The starting design is a 78-residue minibinder that lays its second helix across an FkbM family methyltransferase from Acetobacteraceae. All structures and outcomes here are computed, not measured by experiment.

Target sequence: MNIFRAIQQADPGFVPACIFDIGANVGQTHAQARFVYPKATIHSFEPVTATFEKLAEALAPYPHSFAHRLAFAARPGRALMQARPGGVMNRILDAPPANKAIPTEEVEVVTGETFCARHSIAEIGILKVDTEGHDLDVLVGFRDMLAARRIAYVEVECGISPRNLMHVPFARIADFMFAMGYGLFGLYPGGVHPQGYANLNTGKRERGIWYGNAVFVAEPWPEDAIPM

Starting binder: GEAEQKLKADVAQAVIDYKQRLKDAKDDLKEKLDAVAGSPDQHDHDVPHYEYQKKLNLAADLLEANTNIAIMKYRAAQ

The early part of the helix meets the target's loops. Binder D46 pairs with target R163, binder Y50 lies among methionines and aromatic rings, and binder K54 reaches an acidic cluster. Farther along, the binder meets the target's helices, with L58, D61 and L62 around target Q28, and N68 and M72 against target F35.

The first variant combines D to L at position 46 with K to Q at position 54, and is predicted to lower affinity sharply. In the starting design, D46 forms a salt bridge with target R163 and rests on W210, while K54 bridges to target D130, E132 and E157 and touches V88 and Y211. The variant cannot be placed reliably on the target, so there are no new contacts to read. Lost charge pairing is a likely cause, though neither change can be blamed alone. The starting sequence remains the working design.

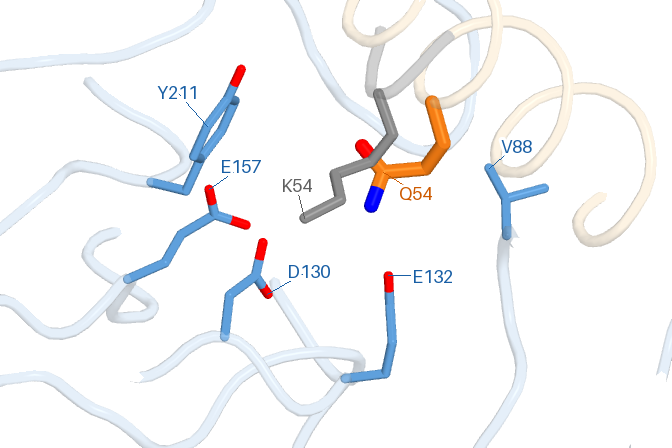
K to Q at position 54, with the old side chain in gray, the new one in orange, and target V88, D130, E132, E157 and Y211 in blue. The close-ups each come from a single predicted structure, whose polar contacts are dashed; only those that persist from model to model count as bonds in the text.

For E to D at position 64, the computed verdict is neutral for binding. The shorter acid gives up a salt bridge with target R5 and hydrogen-bonds to target Q32 instead. One polar contact may compensate for the other, and the change is not kept.

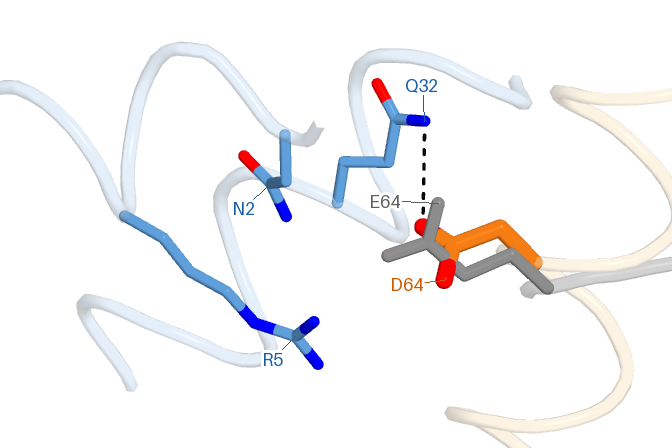
E to D at position 64, with target N2, R5 and Q32.

With H to F at position 45, the binder is expected to grip the target about as well as before. The histidine has no steady partner, whereas the phenylalanine reaches target N201. Binder H49 loses its contact with target P194, however, which may cancel any benefit. The working design keeps its histidine.

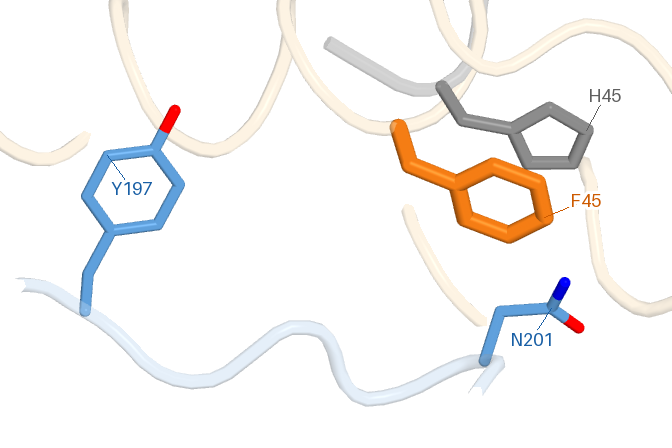
H to F at position 45, with target Y197 and N201.

Changing Y to F at position 50 leaves predicted binding about equally strong. The ring still sits against target M89, M166, H167, W210 and Y211, but without the hydroxyl it loses the hydrogen bonds to target E132 and H167. Those bonds seem to add little net benefit, perhaps because burying a hydroxyl costs about what they repay. Tyrosine stays.

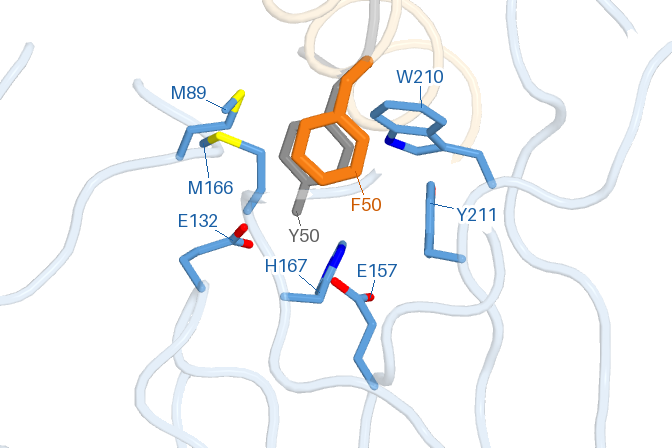
Y to F at position 50, among target M89, E132, M166, H167, W210 and Y211.

Modeling suggests that the binder retains its affinity with Y to E at position 50. Glutamate keeps the packing against target M89, M166, W210 and Y211 and hydrogen-bonds to H167 and W210, although it brings a negative charge close to target E132. Its polar contacts may offset that repulsion. An aromatic ring appears dispensable here, but the change is not adopted.

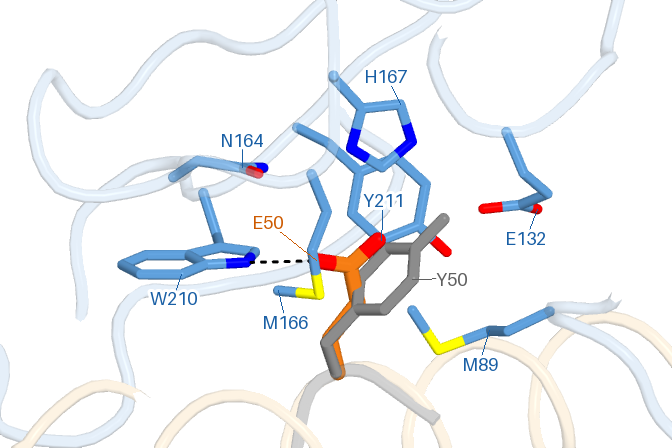
Y to E at position 50, among target M89, E132, M166, H167, W210 and Y211.

For K to V at position 55, computed binding is on a par with the working design. Both side chains lean on target V88, which suggests that this contact needs only some hydrocarbon, whether a lysine stem or a valine branch. Lysine is retained.

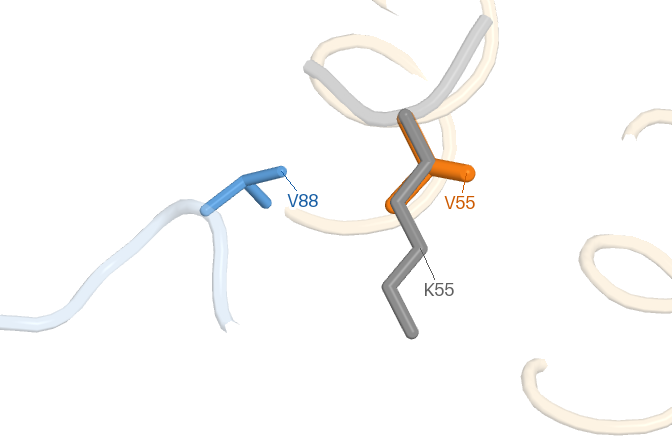
K to V at position 55, beside target V88.

The variant with Q to F at position 42 is predicted to preserve affinity. Glutamine only grazes target R163, and phenylalanine does no more, so the ring apparently finds no useful surface to cover. The working design is unchanged.

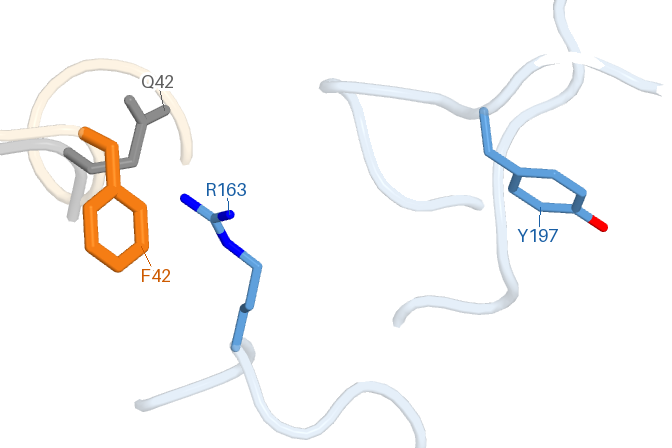
Q to F at position 42, with target R163 and Y197.

The next change is H to V at position 49, and its modeled effect on binding is neutral. Valine takes over the histidine's contact with target P194, and binder E64 picks up a hydrogen bond to target Q32. A small nonpolar group seems to serve the proline about as well as an imidazole, and the variant is set aside.

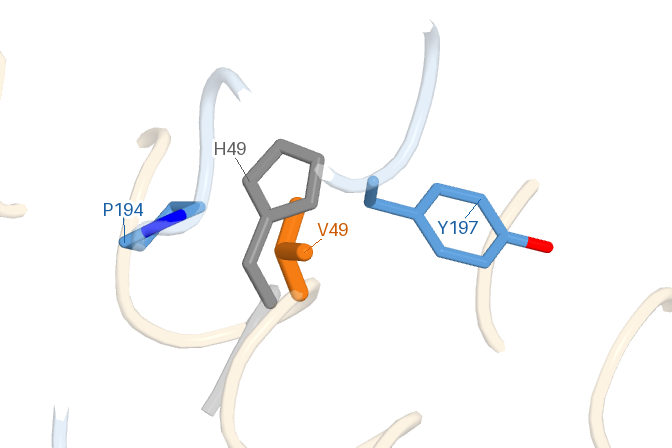
H to V at position 49, with target P194 and Y197.

With L to F at position 62, the binder is predicted to hold the target less well. Phenylalanine touches target V26 and Q28, just as leucine does. Elsewhere, binder V47 leaves target M89, while binder Q53 and K54 gain packing with target V192 and E132, respectively. The bulkier ring may shift how the helix sits, but the contacts do not clearly explain the loss. Leucine stays.

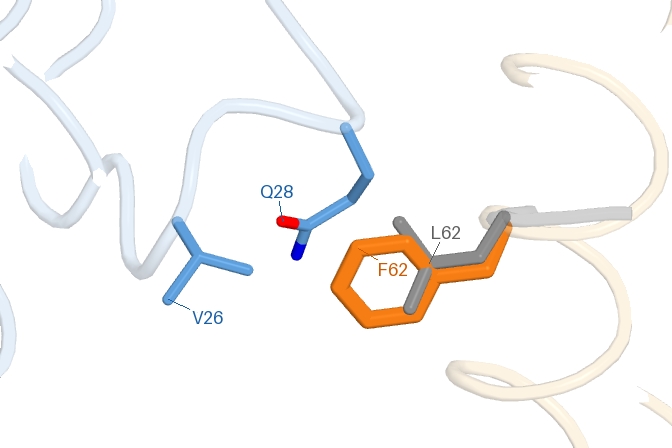
L to F at position 62, with target V26 and Q28.

Changing Q to M at position 53 is expected to leave the binder about equally potent. Glutamine merely brushes target G191, V192 and Y211, whereas methionine settles against G196, Y197, W210 and Y211. Meanwhile, binder V47 and L62 lose their respective contacts with target M89 and V26, so the packing may be redistributed more than improved. The change is not carried forward.

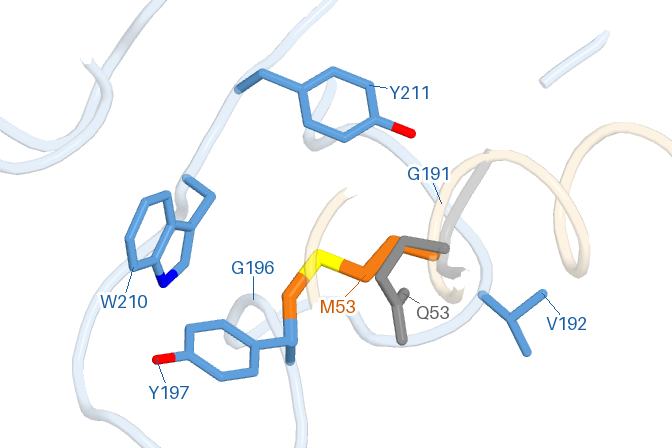
Q to M at position 53, with target G191, V192, G196, Y197, W210 and Y211.

With H to V at position 45, modeling indicates that affinity holds about level. Neither residue makes a lasting contact with the target. Together with the phenylalanine result, this suggests that a greasier side chain offers little here, and histidine again remains.

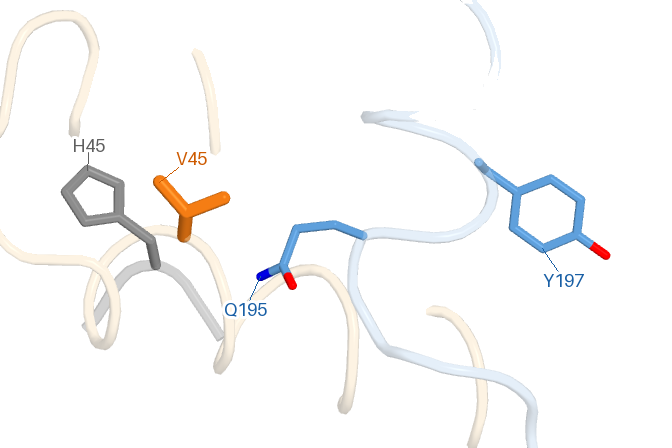
H to V at position 45, with target Q195 and Y197.

For K to H at position 54, the result is a loss in predicted binding relative to the working design. Histidine still touches target Y211, but the contact with V88 and the salt bridges to D130, E132 and E157 are gone. Binder Y50 also loses its hydrogen bond to target E132. Being shorter and mostly uncharged, histidine probably cannot satisfy the acidic cluster as the lysine's ammonium group does. Lysine is kept.

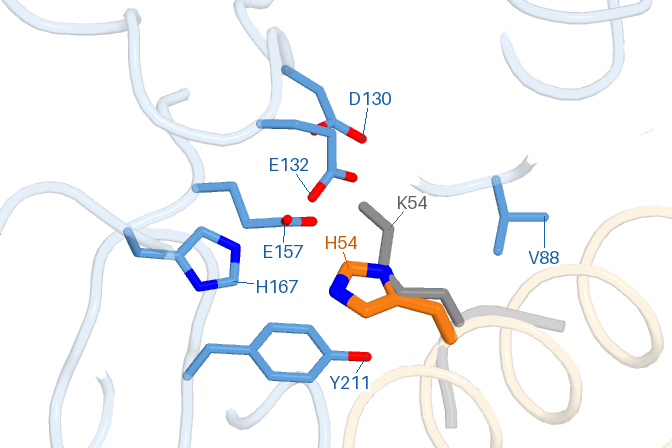
K to H at position 54, with target V88, D130, E132, E157, H167 and Y211.

The variant with N to D at position 57 is predicted to enhance affinity. Asparagine hydrogen-bonds to target Y211 and the backbone of G190. Aspartate drops the G190 bond, but keeps the one to Y211 and now packs against that tyrosine, as does binder Q53. Farther along, binder E64 and A65 gain packing with target Q32 and Q28, respectively, while binder L62 leaves target V26. A carboxylate is a strong hydrogen-bond acceptor and may help seat the helix against the tyrosine. This variant becomes the working design.

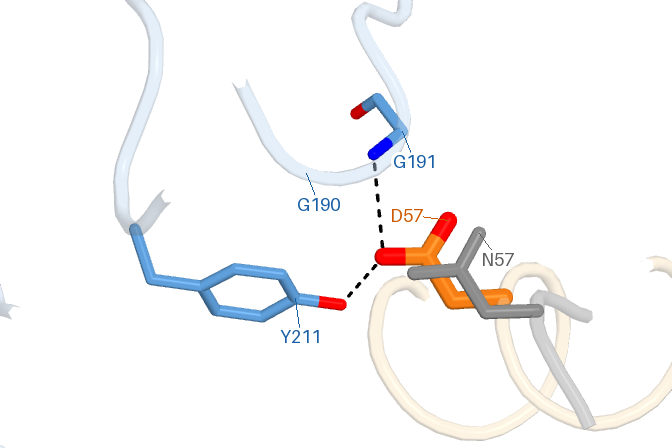
N to D at position 57, with target G190, G191 and Y211.

On that background, H to R at position 45 comes together with E to D at position 64, and the computed verdict is stabilizing for binding. Arginine, like histidine, finds no steady partner. In the working design, E64 bridges to target R5, hydrogen-bonds to N2 and lies against N2 and Q32; aspartate exchanges all this for a hydrogen bond to target Q32. These contacts do not account for the gain. The change at position 64 is neutral alone in the starting design, and the arginine is never tested separately, so neither can take the credit. Both are carried forward.

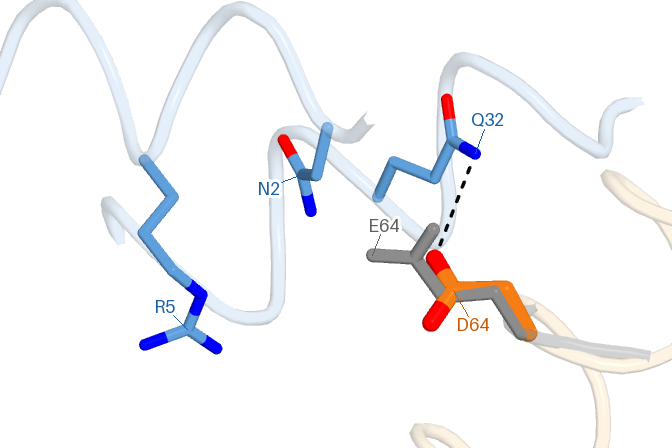
E to D at position 64, shown with target N2, R5 and Q32.

With N to L at position 68, the binder is predicted to grip the target better than the working design does. Asparagine touches target F35, while leucine covers both F35 and Q32. A nonpolar side chain plausibly suits the phenyl ring better and avoids the cost of stripping water from an amide. Toward the other end of the helix, binder H43, Q53 and L56 gain contacts with target M166, W210 and H193, respectively, and binder H49 leaves target P194. The change is kept.

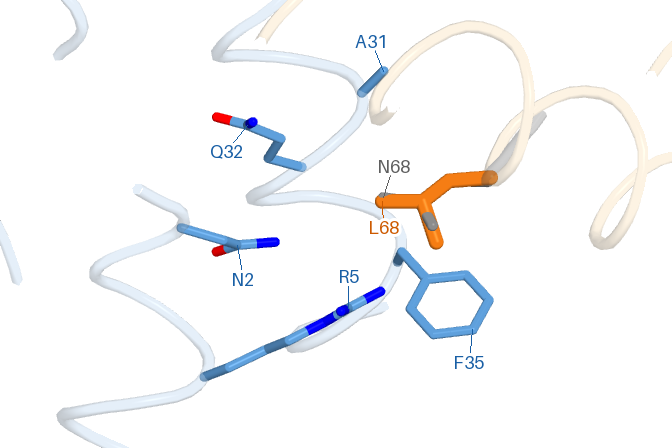
N to L at position 68, with target N2, R5, A31, Q32 and F35.

That variant is the best design overall, and its predicted binding is far better than that of the start. It carries H to R at position 45, N to D at position 57, E to D at position 64 and N to L at position 68, and its interface is modeled with confidence.

Final binder: GEAEQKLKADVAQAVIDYKQRLKDAKDDLKEKLDAVAGSPDQHDRDVPHYEYQKKLDLAADLLDANTLIAIMKYRAAQ

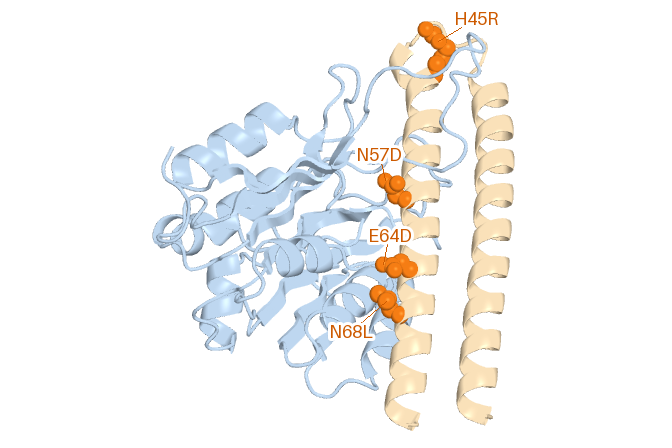
The final complex, with the target in pale blue, the binder in pale orange and the side chains that differ from the start as orange spheres.

For this target, the predictions favor a helix that spans from the acidic cluster to the patch around target F35. The clearest requirement is a long, positively charged side chain at binder position 54, where lysine meets target D130, E132 and E157. They also favor aspartate at position 57 against target Y211, and leucine at position 68 against target F35, which binder I71, M72 and R75 help to cover. Binder R45 and D64 are supported only as a pair. Binder D46 is worth keeping opposite target R163, though its contribution is never isolated.

Binder position 50 packs broadly but accepts tyrosine, phenylalanine or glutamate, and the hydrophobic replacements tried at positions 42, 45, 49, 53 and 55 bring no predicted gain. The changes to avoid, by these predictions, are histidine in place of the lysine at position 54, removal of the charges at positions 46 and 54 together, and phenylalanine in place of the leucine at position 62, beside target Q28.